User: The target is a phage tail assembly chaperone from Thalassolituus: MNALCKNPKYNANGSIDVDVNHPIHGWIPFTASPTDTESHGLLIYQAAVSGAYGDVAPYIKSQEEIMSEVLAERDRRVYSIDQVAMNPIRWGALTDEEKAAMSEARDSLLAIEQQAGFPENIIWPDMPVNI

The starting binder is a nanobody, numbered sequentially along its chain: QVQLVESGGGLVQAGGSLRLSCAASRSISSFLFIGWYRQAPGKQRELVADIMFGDITGYADSVKGRFTIARDNAKNTAYLQMNSLKPEDTAVYYCNAVYPLGNGEELWGQGTQVTVSS

Co-folded model of the target and the binder:
Amino acid sequence: MNALCKNPKYNANGSIDVDVNHPIHGWIPFTASPTDTESHGLLIYQAAVSGAYGDVAPYIKSQEEIMSEVLAERDRRVYSIDQVAMNPIRWGALTDEEKAAMSEARDSLLAIEQQAGFPENIIWPDMPVNI
Amino acid sequence: QVQLVESGGGLVQAGGSLRLSCAASRSISSFLFIGWYRQAPGKQRELVADIMFGDITGYADSVKGRFTIARDNAKNTAYLQMNSLKPEDTAVYYCNAVYPLGNGEELWGQGTQVTVSS
């Protein structure tokens, strides 16, 4: 007996793509969402997650997506450092050792693209203060 | 516990029209497919038309251009508009629905007779 659905795969947004076995058109793509307002979409999603159509293939990010996420996280961390450095009270409360660690972390972040593991395997610098 | 009830069959002359209704006892938005099969005497039951996800339609070649399937979610009803009827369309028409539970759960109505006289 042919399966109702096959080839479940996660999308970037957490929905699941499947092929649905239409009796006339054959296998037709469908995207099942956990927030679908149509009951059949939610039911297909729940069945897929439960393993009714086999293991759900994970979403595989492109290298460009991975790179974009790494650079966004780098920018967020640099911004956090700069918020401390731009505040005279917070900066003044740091020891010389802490200031040096902040500068070193910032330099490492700005050079993130130089890491051998970029973008897939990043060694993130420690954030040495309450940020 | 879910029931499908067909109505709208009858006797009609060739070239005429009928509209079949299939009323469901629960929301049809949960059906993966809802549609119609037919069986003429001495023949195998054949798919006539269905609607998937409420908007993707399928038709047998023998009825394309003459039959139109639609649904009304508010009334929990699917419709088959049958135009330009031919004596070859004479059959018992069955409503069918499939739920996406596990590998699919299938439901059938009791059938409604359509007779097209020449």

What is the site like?

Reply: It includes target strand residues V20, N21 and I28 to F30, the H22 to H25 loop, and E38 beside a helix bearing S39, H40, L43 and I44. The starting nanobody has no reliable placement. All structures and changes in binding described here are computed, not measured.

User: The first step is G58Y in the binder's CDR2, where the glycine has no contacts to go on. What happens?

Reply: The swap is predicted to be strongly beneficial and is kept. A pose emerges with Y58 against target H25. The ring probably supplies a packing surface that glycine lacks.

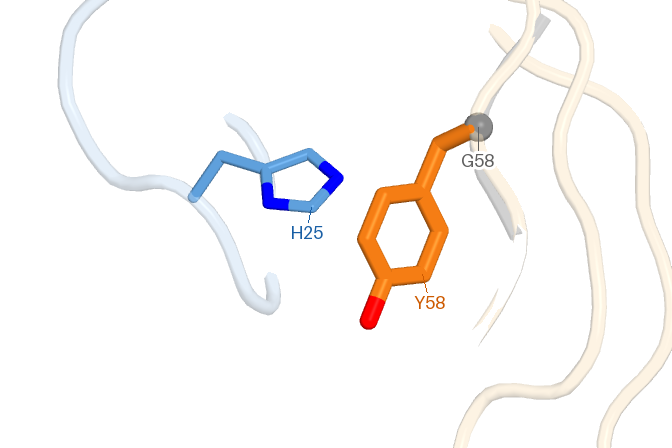
G58Y near target H25, with the old binder laid onto the new pose; the old side chain is gray, the new one orange and target residues blue. Each close-up shows one of several predicted models, with close polar atoms joined by dashes; the text follows the consensus of the predictions, so the two can differ.

User: What about M52I? That CDR2 methionine rests on target H22 and H25.

Reply: It is predicted to be beneficial and joins the best design so far. I52 touches only H22, while binder F33 trades target I28 for N21. The contacts don't explain the gain, though a stiffer, branched side chain may steady the strand.

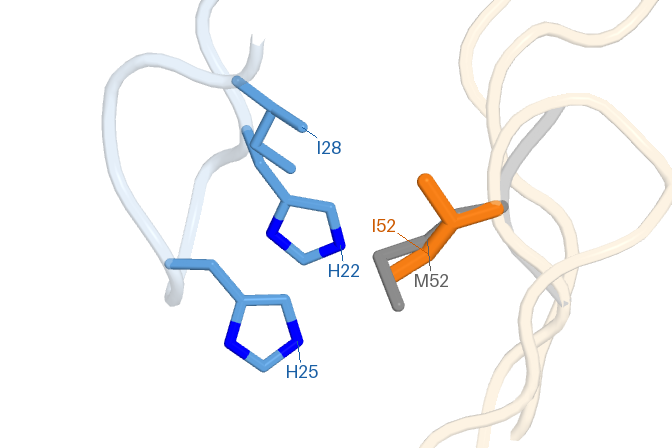
M52I with target H22, H25 and I28.

User: And D50Q+I52N+F53I? Binder D50 hydrogen-bonds to target H22, I52 leans on that histidine, and F53 covers target V20, I28 and F30.

Reply: This is predicted to be strongly deleterious, and no dependable pose remains. Losing a charged hydrogen-bond partner, a nonpolar contact or an aromatic ring could each matter.

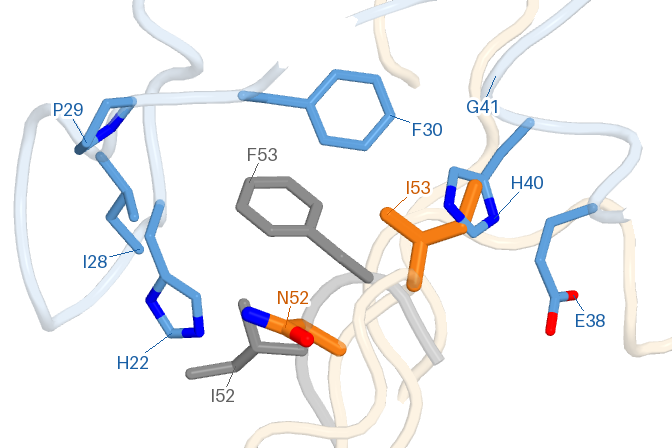
F53I and I52N, with the variant laid onto the earlier pose, near target H22, I28, F30 and H40.

User: How does S30T fare in CDR1? The serine only grazes target S39, H40 and L43.

Reply: The prediction is neutral, so serine stays. T30 settles against S39 and L43, but binder S29 stops packing on target E38 and binder Y99 leaves L43. The gains and losses seem to cancel.

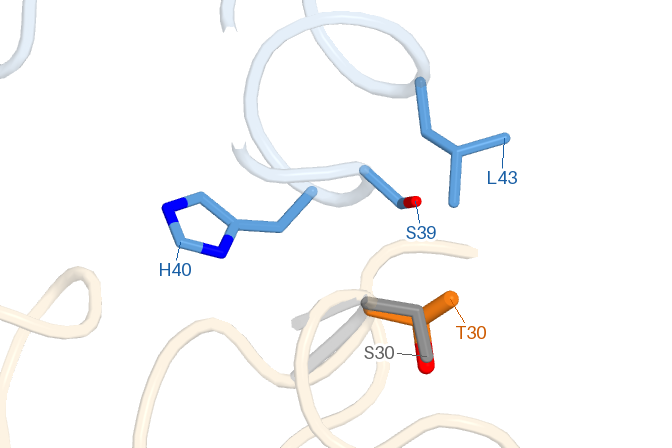
S30T with target S39, H40 and L43.

User: Binder F33, in CDR1, lies across target V20, N21, H22 and P23. What does F33M do?

Reply: A strongly deleterious effect is predicted. M33 reaches only H22. Binder Y58 picks up target I24, but binder Y37 loses it, and binder N103 leaves target M1. A flexible chain apparently cannot replace the broad, flat ring.

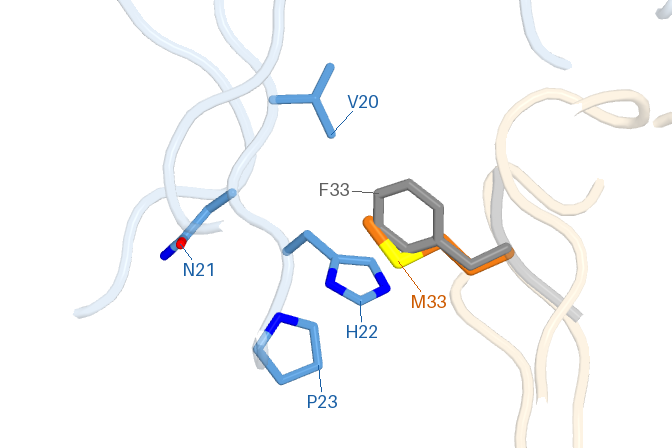
F33M with target V20, N21, H22 and P23.

User: Take S29Y+P100R+G104A. Binder S29 touches target E38 and hydrogen-bonds with S39 and H40. In CDR3, P100 sits on target H40, L43 and I44, and G104 brushes target L4.

Reply: Together they are predicted to be strongly deleterious, leaving the placement uncertain. Tyrosine may crowd the start of the helix, or arginine may suit proline's largely nonpolar seat poorly.

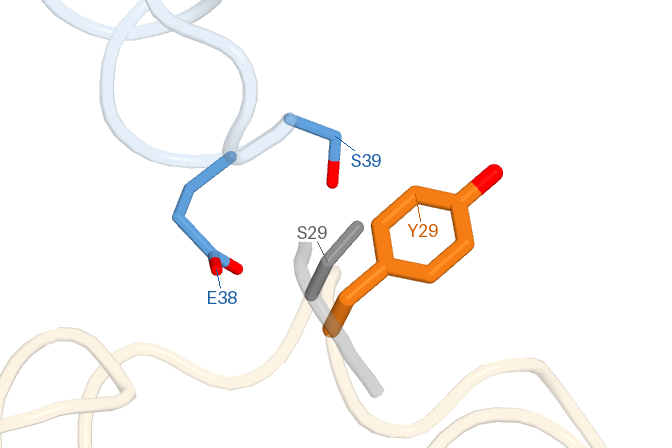
S29Y with target E38 and S39.

User: And S29D+Y99D+E106M? Binder S29 has those same contacts, Y99 rests on target L43, and E106 skims target P23.

Reply: The combination is predicted to be beneficial, and all three swaps carry forward. D29 keeps serine's contacts and adds a hydrogen bond to the S39 backbone, despite the like charge of nearby E38. M106 packs against P23. D99 has no lasting contact, but binder L101 takes over L43. Binder F33 shifts from target N21 back to I28, and binder N103 leaves target M1.

Aspartate often suits the exposed backbone NH groups at the start of a helix, and methionine offers proline a nonpolar partner. Either could help, but no swap is isolated.

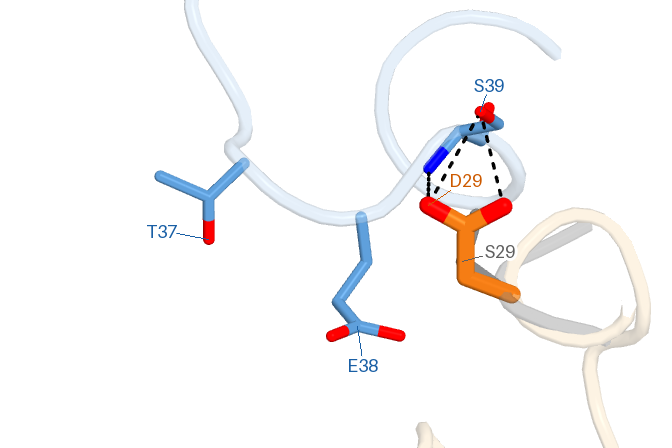
S29D with target T37, E38 and S39.

User: Binder L32, in CDR1, nestles among target L4, H40 and I44. What comes of L32H?

Reply: It is predicted to be deleterious. H32 keeps those neighbors, but binder D29 and F31 each lose a backbone hydrogen bond to H40. New contacts, from binder F33 to target N21 and binder N73 to target E38, don't compensate. The polar ring may fit this greasy spot poorly and nudge the loop.

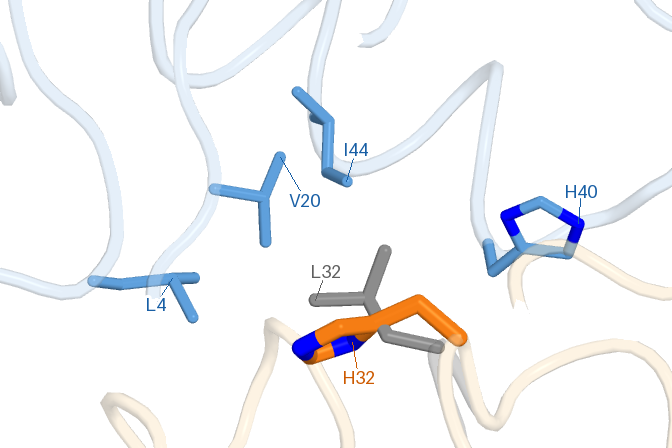
L32H with target L4, V20, H40 and I44.

User: What of F33H+V98A+L101I? Binder F33 now covers target V20, H22, P23 and I28, while V98 touches target P23 and L101 touches L43.

Reply: The predicted effect is strongly deleterious, with no trustworthy pose. Histidine is more polar than phenylalanine and alanine is smaller than valine, so packing around P23 plausibly suffers, though L101I may also contribute.

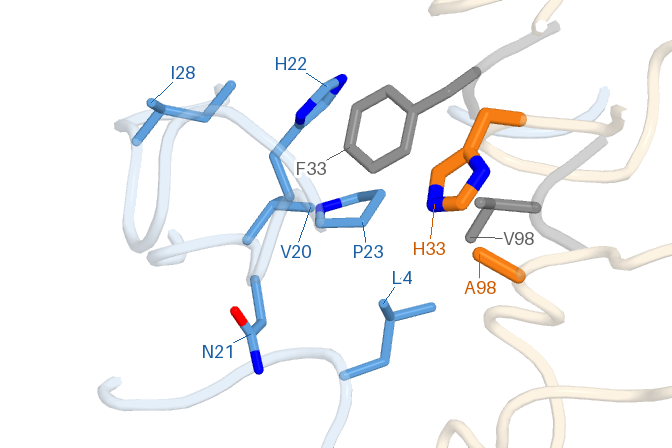
F33H and V98A with target V20, H22, P23 and I28.

User: How about D29W+I52V+F53Y? Binder D29 bonds with target S39 and H40, I52 touches H22, and F53 lies on target V20, I28 and F30.

Reply: This set is predicted to be strongly deleterious. W29 retains only a backbone hydrogen bond to H40, and V52 merely brushes H22, H25 and I28. Binder Y53 keeps the ring's contacts, adds target P29 and hydrogen-bonds to the I28 backbone, while binder F33 regains target N21. The losses at binder positions 29 and 52 probably outweigh these additions.

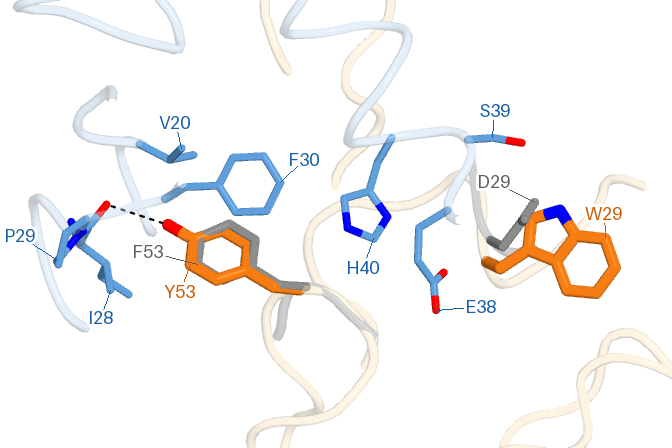
F53Y and D29W with target V20, I28, P29, F30, E38, S39 and H40.

User: Consider S30Y+L32G+F33L. Binder S30 lightly meets the target helix, L32 sits among target L4, H40 and I44, and F33 spans V20, H22, P23 and I28.

Reply: Strongly deleterious is the prediction, and the pose becomes unreliable. Stripping away leucine's side chain and the adjacent ring likely removes central packing, and tyrosine may add crowding.

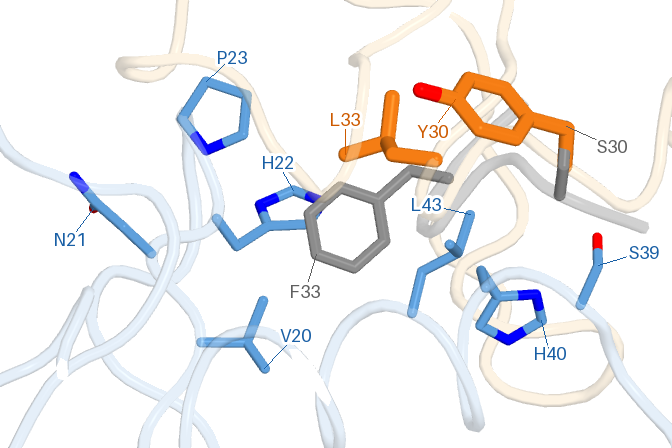
F33L and S30Y with target V20, H22, P23, S39, H40 and L43.

User: What does L32R do alone, replacing that leucine against target L4, H40 and I44?

Reply: It is predicted to be strongly deleterious, with no clear placement. Burying a long, charged side chain there is probably costly. As with histidine, this suggests that the spot disfavors polar groups.

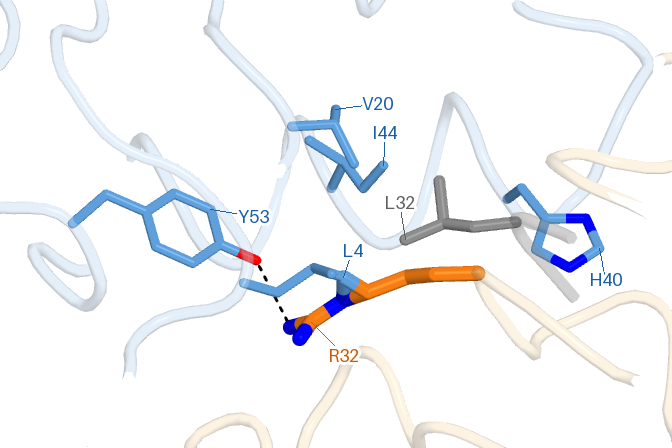
L32R with target L4, V20, H40, I44 and Y53.

User: And L32F+I52F+F53P? Binder L32 contacts target L4, H40 and I44, I52 contacts H22, and F53 contacts V20, I28 and F30.

Reply: These swaps are predicted to be strongly deleterious, and no convincing pose results. All are nonpolar, so shape may be the issue: the new phenylalanines are bulkier, while proline removes an aromatic surface and constrains the backbone.

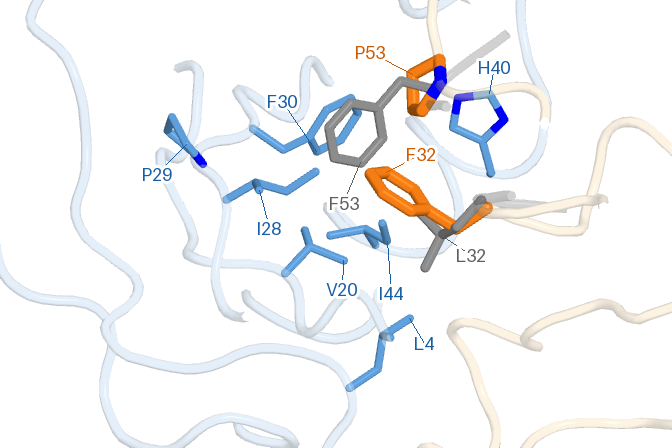
L32F and F53P with target L4, V20, I28, F30, H40 and I44.

User: What happens with D29N+F31W+Y58L? Binder D29 bonds with target S39 and H40, F31 makes a backbone hydrogen bond to H40, and Y58 rests on H25.

Reply: The outcome is predicted to be strongly deleterious. N29 has only a backbone hydrogen bond to S39, W31 hardly reaches H40, and binder P100 loses target I44. L58 still meets H25, binder D50 gains a bond to it, and binder F33 adds target N21. A loosened hold on the helix is the likeliest cause, though the swaps cannot be separated.

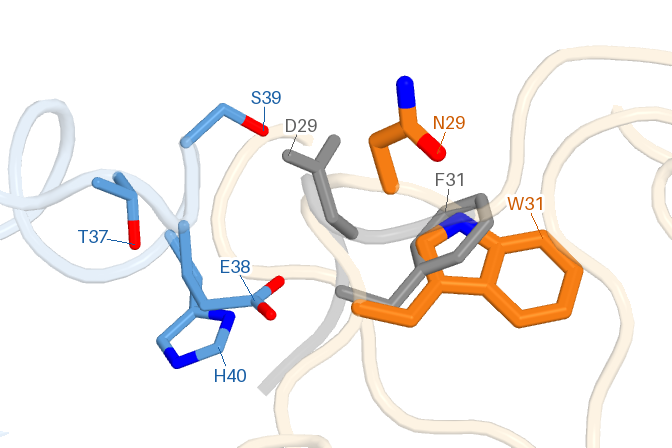
D29N and F31W with target T37, E38, S39 and H40.

User: And F31R+L32F+G54V? Binder F31 has that bond to target H40, L32 packs among L4, H40 and I44, and G54 grazes E38 and H40.

Reply: They are predicted to be strongly deleterious, with no credible pose. All three positions border H40, so added bulk or charge may disturb the fit there.

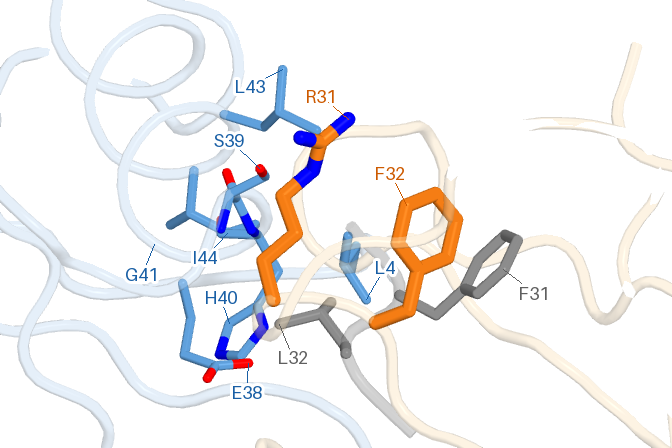
L32F and F31R, with the variant laid onto the earlier pose, near target L4, E38, H40 and I44.

User: Which design is best overall?

Reply: It carries S29D+M52I+G58Y+Y99D+E106M and is predicted to bind far better than the start, with moderate confidence in its interface: QVQLVESGGGLVQAGGSLRLSCAASRSIDSFLFIGWYRQAPGKQRELVADIIFGDITYYADSVKGRFTIARDNAKNTAYLQMNSLKPEDTAVYYCNAVDPLGNGEMLWGQGTQVTVSS

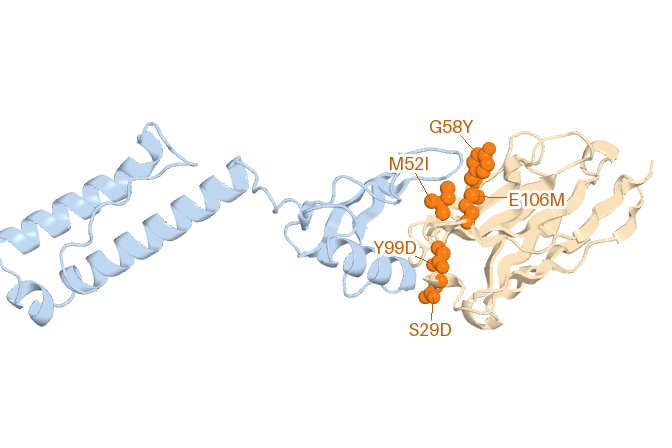
The whole final complex, with the target pale blue, the binder pale orange and side chains that differ from the start as orange spheres.

User: What does this target want from a binder?

Reply: The predictions favor nonpolar packing of the right shape, edged by hydrogen bonds. The clearest evidence on the binder is for leucine at 32 against target L4, H40 and I44, phenylalanine at 33 across V20, H22, P23 and I28, tyrosine at 58 on H25, and isoleucine at 52 on H22.

Less directly, they favor a small hydrogen-bonding residue such as aspartate at binder position 29, holding target S39 and H40 with help from binder F31's backbone. They also favor a ring at binder 53 over target V20, I28 and F30. Binder P100 and L101 cover the helix, and V98 and M106 cover target P23. Binder D50's bond to target H22 completes the modelled interface, along with framework contacts: Y37 and L47 on target I24, and a salt bridge from R71 to target E38.

The predictions argue against polar or charged side chains at binder position 32 and against losing the ring at 33. From combined swaps only, they also discourage bulky residues at 29 and changes that disturb CDR1's hydrogen bonds to the target helix.